# Design review: a minibinder against a thioredoxin-like fold protein

The site posed a problem of mixed chemistry: a short helix displaying alanines, a leucine and a phenylalanine, bordered by acidic side chains and lysines. A binder had to cover the nonpolar surface while accommodating the charges around it.

The target was a thioredoxin-like fold domain-containing protein from the Cyanobacteriota/Melainabacteria group. All structures and binding changes were computed rather than measured.

Target sequence: MKVKVFGKPGCEFCKTTMKKFETFLSRWEIKPEEVGLTFFDMETADGLAEGAFYSVTKIPSTVIEQDSDVLAHWHGKVPLSSEFQKFFEALKPASKGEVN

Starting binder sequence: QSLRERNYEILELIASLLIEDAVRENGAGNVTVKMITDDVLLATKLAVERFLRKGKRENARLFADTAEEFFRDNGVPSSLYSEAIRRFRELINQ

The 94-residue binder met the target mainly through helices 1 and 2. Each candidate was made from, and compared with, the best design so far, called the template. Substitutions always refer to the binder.

## 1. Phe63Gly

The Phe63Gly candidate was predicted to engage the target far less strongly than the starting template. In binder helix 3, Phe63 had rested against target Ala52; with glycine, no reliable binding arrangement emerged. Removing the ring may have left a cavity or destabilized the helix.

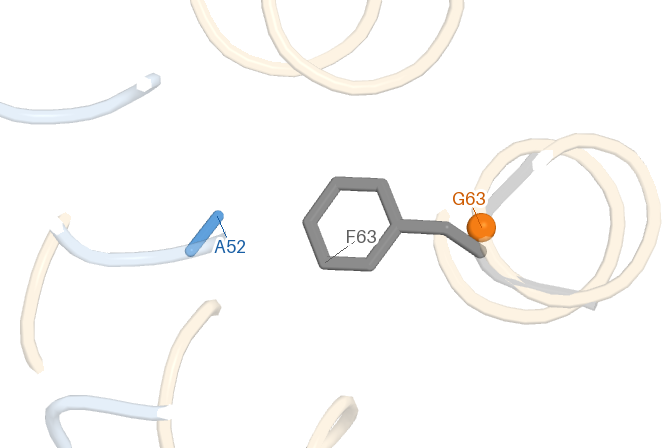
Phe63Gly overlaid on the template's pose near target Ala52, with the old side chain gray, the new residue orange and target residues blue. These views use one predicted model apiece and draw its polar contacts as dashes; the discussion ignores those that don't recur across predictions.

## 2. Ile10Ser, Leu13Tyr and Asp21Val

Given Ile10Ser, Leu13Tyr and Asp21Val, all in helix 1, the binder was expected to bind far better. Ser10 only grazed target Ala52 and Ser55, where isoleucine had packed. Tyr13 retained contact with target Val56 and Thr57 and exchanged Lys58 for Met42. Val21 still met target Glu43, but without aspartate's negative charge.

Aromatic packing and reduced repulsion plausibly outweighed looser contacts at binder Glu9 and Ala43, although no substitution was isolated. All three were carried forward in the new template.

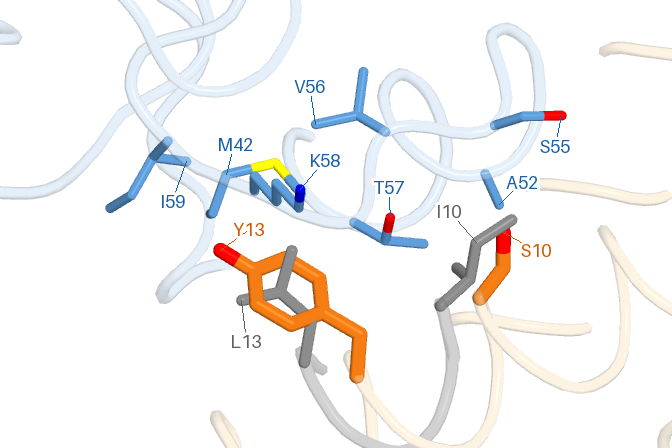
Leu13Tyr and Ile10Ser with target Met42, Ala52 and the Ser55 to Ile59 stretch.

## 3. Tyr13Leu, Leu46Ile and Ala47Tyr

Tyr13Leu, Leu46Ile and Ala47Tyr together brought a large predicted impairment. The original residues had touched the target's Met42, Val56 and Thr57, its Ala45, and its Ala49, respectively. The candidate could not be placed with confidence. Losing the ring at position 13 or crowding helix 2 against the target could each have contributed.

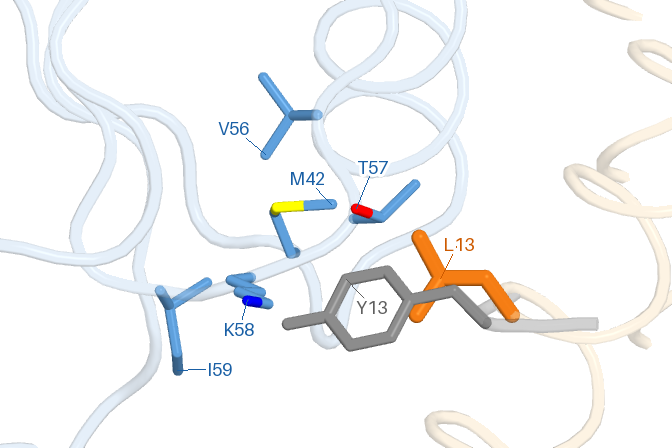
Tyr13Leu with target Met42 and Val56 to Ile59.

## 4. Arg24Tyr

With the template as the baseline, Arg24Tyr sharply lowered predicted affinity. Arg24, in binder helix 1, had formed a salt bridge with target Glu43, whereas tyrosine found no lasting partner. This acidic loop residue apparently called for a positive charge opposite it.

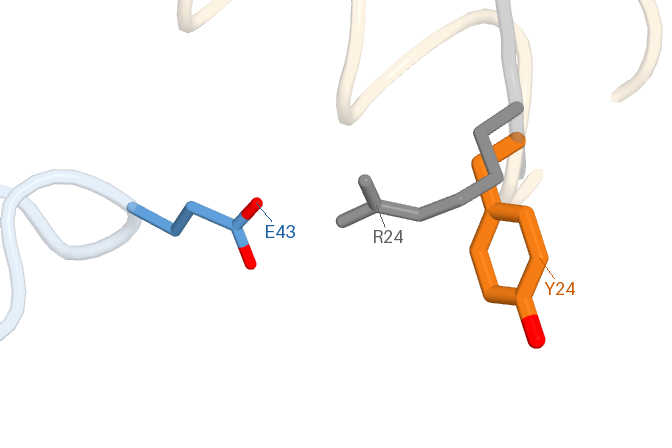
Arg24Tyr with target Glu43.

## 5. Glu9Phe

The Glu9Phe candidate's modelled engagement with the target faded. At this helix 1 position, glutamate and phenylalanine both merely brushed target Thr57, so the contacts did not explain the decline.

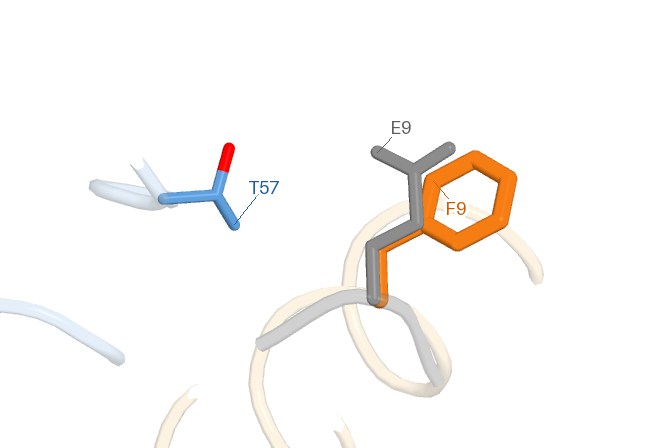
Glu9Phe with target Thr57.

## 6. Ser10Met, Leu42Gln and Ala47Ser

Ser10Met, Leu42Gln and Ala47Ser were jointly predicted to be highly unfavorable for binding. Met10 pressed against target Gly51, Ala52, Ser55 and Val56, replacing serine's light touch. In helix 2, Gln42 largely let go of target Ala45, Ser47 stayed against target Ala49, and Arg50 gained a hydrogen bond to target Tyr54. Polar groups facing alanine methyls, or bulk at position 10, may have cost more than the added contacts returned.

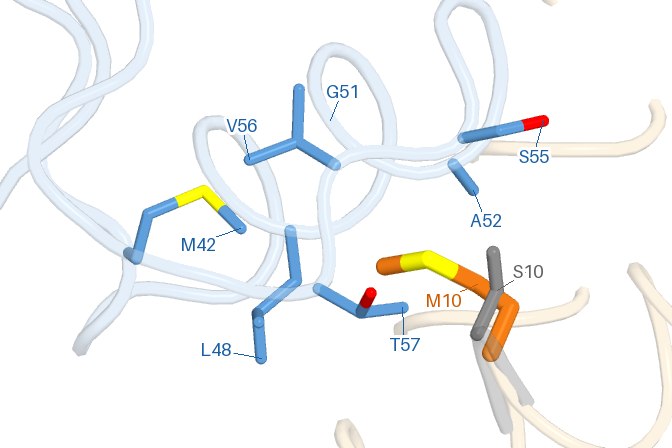
Ser10Met with target residues including Gly51, Ala52, Ser55 and Val56.

## 7. Ile14Val

The Ile14Val candidate engaged the target far less strongly than the template in the prediction. Both side chains reached target Leu48 from helix 1, and binder Leu17 now touched it too. Valine is one carbon smaller and may have filled the space less well, but the contacts did not account for so large a loss.

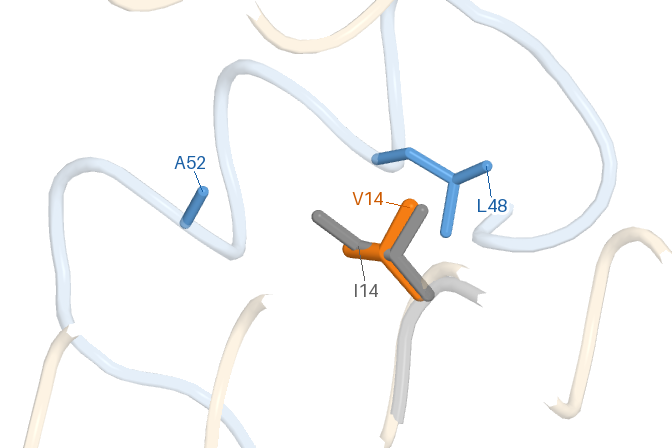
Ile14Val with target Leu48 and Ala52.

## 8. Phe63Asp

Given Phe63Asp, the binder was expected to bind far worse. The ring that had covered target Ala52 gave way to a carboxylate, and no dependable complex was predicted. Taken with the glycine result, this suggested that helix 3 needed nonpolar bulk here, for the interface or for the binder's own fold.

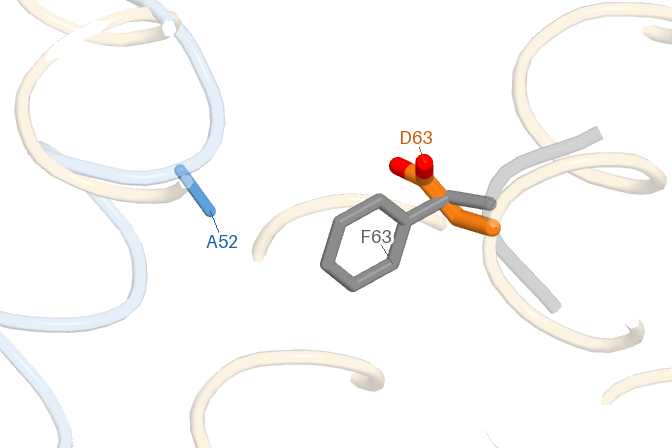
Phe63Asp overlaid on the template's pose near target Ala52.

## 9. Ala43Val, Arg50Tyr and Lys54Phe

Ala43Val, Arg50Tyr and Lys54Phe, all in helix 2, were a predicted wash. Val43 settled against target Ala45, Leu48 and Ala49, which alanine had only skimmed. Tyr50 gave up arginine's salt bridges to target Asp46 and Glu50, but hydrogen-bonded to Glu50 and touched Phe53. Phe54 stayed on target Phe53 while removing a positive charge near target Lys2. Binder Tyr13 lost contact with target Val56. Gains and losses may have cancelled, and the template was kept.

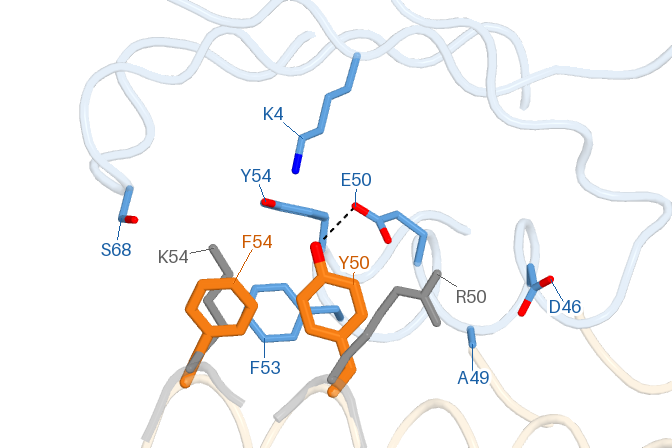
Arg50Tyr and Lys54Phe with target residues including Asp46, Glu50, Phe53 and Tyr54.

## 10. Arg24His, Phe51Tyr and Lys56Phe

Relative to the template, Arg24His, Phe51Tyr and Lys56Phe greatly lowered computed affinity. Binder Arg24 had paired with target Glu43, while Phe51 in helix 2 and Lys56 in the following loop had lain against target Phe53. The candidate's placement was too uncertain to assign contacts. Histidine, being mostly uncharged, probably replaced arginine poorly, though the other substitutions could have shared the blame.

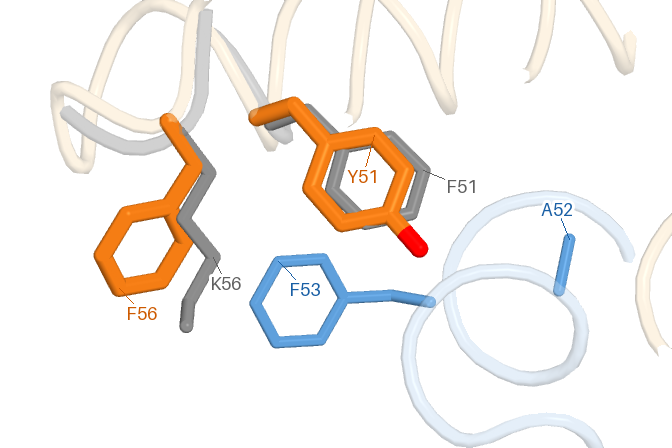
Phe51Tyr and Lys56Phe overlaid on the template's pose near target Ala52 and Phe53.

## 11. Lys54Ala

The Lys54Ala candidate's predicted engagement intensified. Alanine preserved the helix 2 contact with target Phe53 and removed the charge near target Lys2. Binder Leu46 also gained contact with target Asp46, and binder Arg50 a hydrogen bond to target Tyr54.

Reduced repulsion was a plausible cause. Phe54 had removed the same charge without a net gain, so either small size also mattered or its companion substitutions had masked the benefit. This candidate became the template.

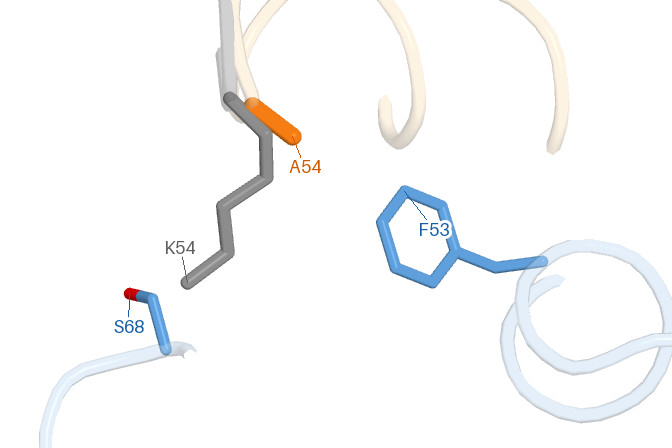
Lys54Ala with target Phe53 and Ser68.

## 12. Ser10Ala, Glu12Gln and Ala43Val

Ser10Ala, Glu12Gln and Ala43Val were together computed to be about neutral for binding. Like serine, Ala10 made only glancing contact, now with target Val56 and Thr57. Neither residue at binder position 12 touched the target consistently. Val43 extended its packing from target Leu48 to Ala45 and Ala49, while binder Tyr13 lost target Val56. These conservative changes seemed tolerated, but were not carried forward.

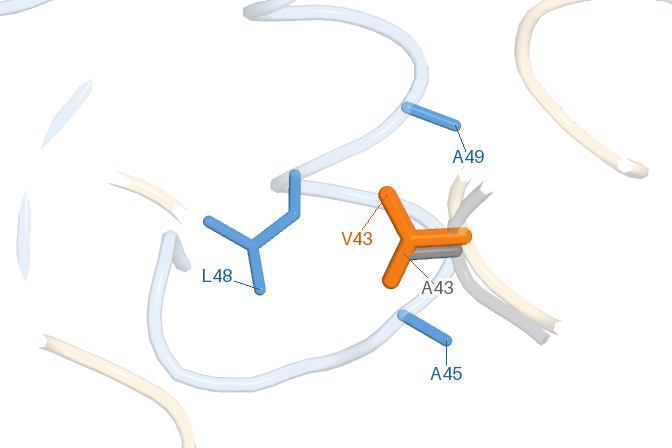
Ala43Val with target Ala45, Leu48 and Ala49.

## 13. Arg24Ile, Leu46Phe and Phe51Met

Arg24Ile, Leu46Phe and Phe51Met amounted to a predicted impairment. Ile24 forfeited the salt bridge to target Glu43, whereas Phe46 stayed on target Ala45 and Asp46, and Met51 on target Phe53. Binder Arg6 picked up target Ser55, and Tyr13 lost target Val56. The missing charge pair was the likeliest cause, given the Arg24Tyr result.

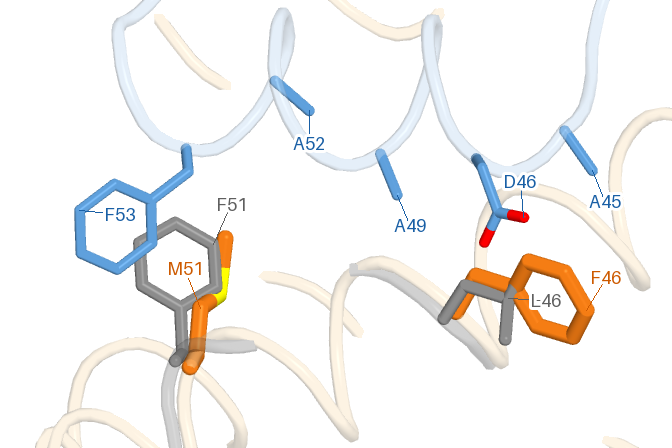
Leu46Phe and Phe51Met with target Ala45, Asp46, Ala49, Ala52 and Phe53.

## 14. Arg24Lys

Arg24Lys kept predicted affinity near the template's baseline. Lysine preserved the salt bridge to target Glu43, although binder Tyr13 lost contact with target Val56. Set beside the tyrosine, histidine and isoleucine candidates, this suggested that positive charge mattered more than arginine's shape. The template retained arginine.

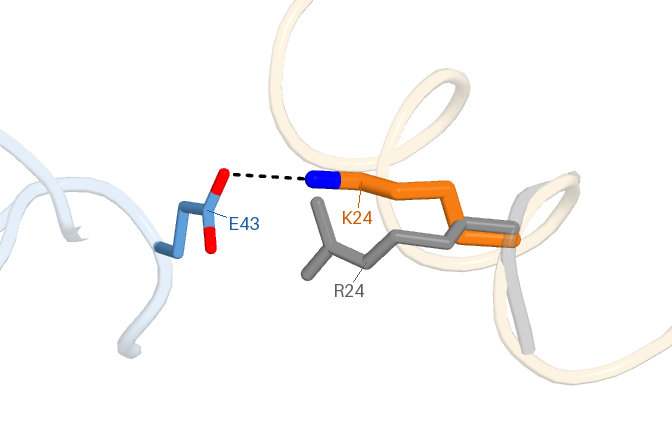
Arg24Lys with target Glu43.

## 15. Ile14Phe, Leu46Tyr and Lys56Ile

With Ile14Phe, Leu46Tyr and Lys56Ile, modelled engagement remained roughly steady. Phe14 held on to target Leu48 and also reached Ala52. Tyr46 still covered target Ala45 and Asp46, and Ile56 still met target Phe53. Binder Arg6 gained a hydrogen bond to target Ser55 and Ser10 closed on target Ala52, while Tyr13 lost target Val56. Position 14 appeared to tolerate growth better than shrinkage, at least in this combination. The template was unchanged.

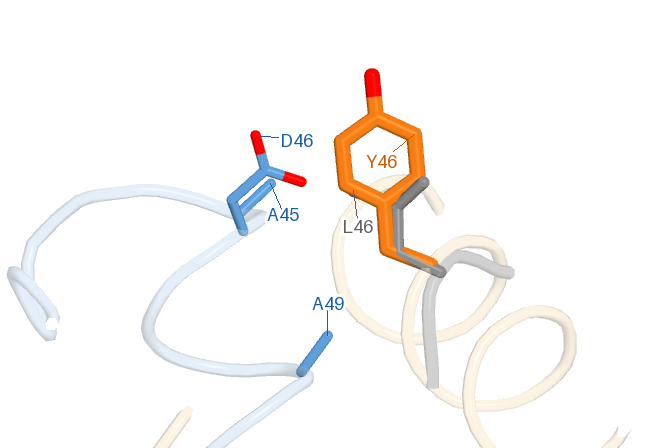
Leu46Tyr with target Ala45, Asp46 and Ala49.

## 16. Ser10Tyr

Ser10Tyr was predicted to be unfavorable for binding. Where serine had made little contact, tyrosine lay against target Met42, Gly51, Ala52, Val56 and Thr57 and hydrogen-bonded to the backbone of Leu48 and Ala52. However, binder Tyr13 lost target Met42 and Val56, and binder Arg50 lost its hydrogen bond to target Tyr54. The new ring apparently competed with Tyr13 for the same surface.

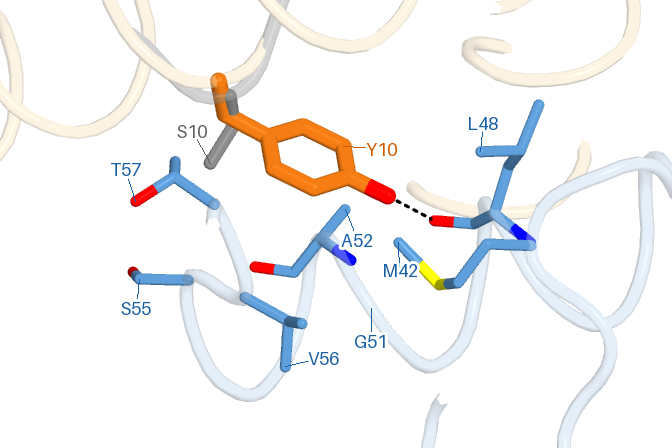
Ser10Tyr with target residues including Met42, Leu48, Ala52 and Val56.

## The resulting design and the target's preferences

The best design overall was candidate 11, which carried Ile10Ser, Leu13Tyr, Asp21Val and Lys54Ala and was predicted to bind far better than the start.

Final binder sequence: QSLRERNYESLEYIASLLIEVAVRENGAGNVTVKMITDDVLLATKLAVERFLRAGKRENARLFADTAEEFFRDNGVPSSLYSEAIRRFRELINQ

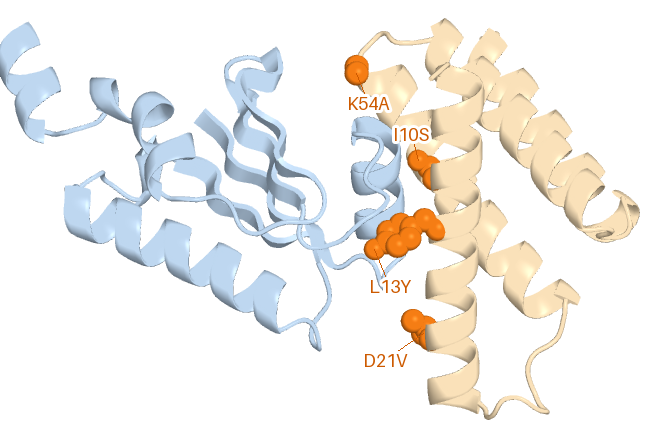
The whole final complex, with the target pale blue, the binder pale orange and side chains that differ from the start as orange spheres.

The predictions favored a nonpolar center, with binder Phe63 on target Ala52 and a side chain at least as large as isoleucine at binder position 14, against target Leu48. They also favored Tyr13 across target Met42, Val56 and Thr57, accompanied by a small serine or alanine at binder position 10, though Tyr13 was never tested alone. In helix 2, Leu42, Ala43, Leu46, Ala47 and Phe51 covered the target helix, and Arg50 paired with target Glu50. Positions 43, 46 and 50 accepted alternatives in combination.

At the rim, the predictions favored arginine or lysine at binder position 24 opposite target Glu43, alanine at position 54 and, less certainly, an uncharged residue at position 21. They argued against stripping nonpolar bulk from positions 14 and 63, removing the charge at 24 and, more tentatively, placing polar groups at 42 and 47. They also disfavored a large side chain at position 10, even when it added contacts of its own.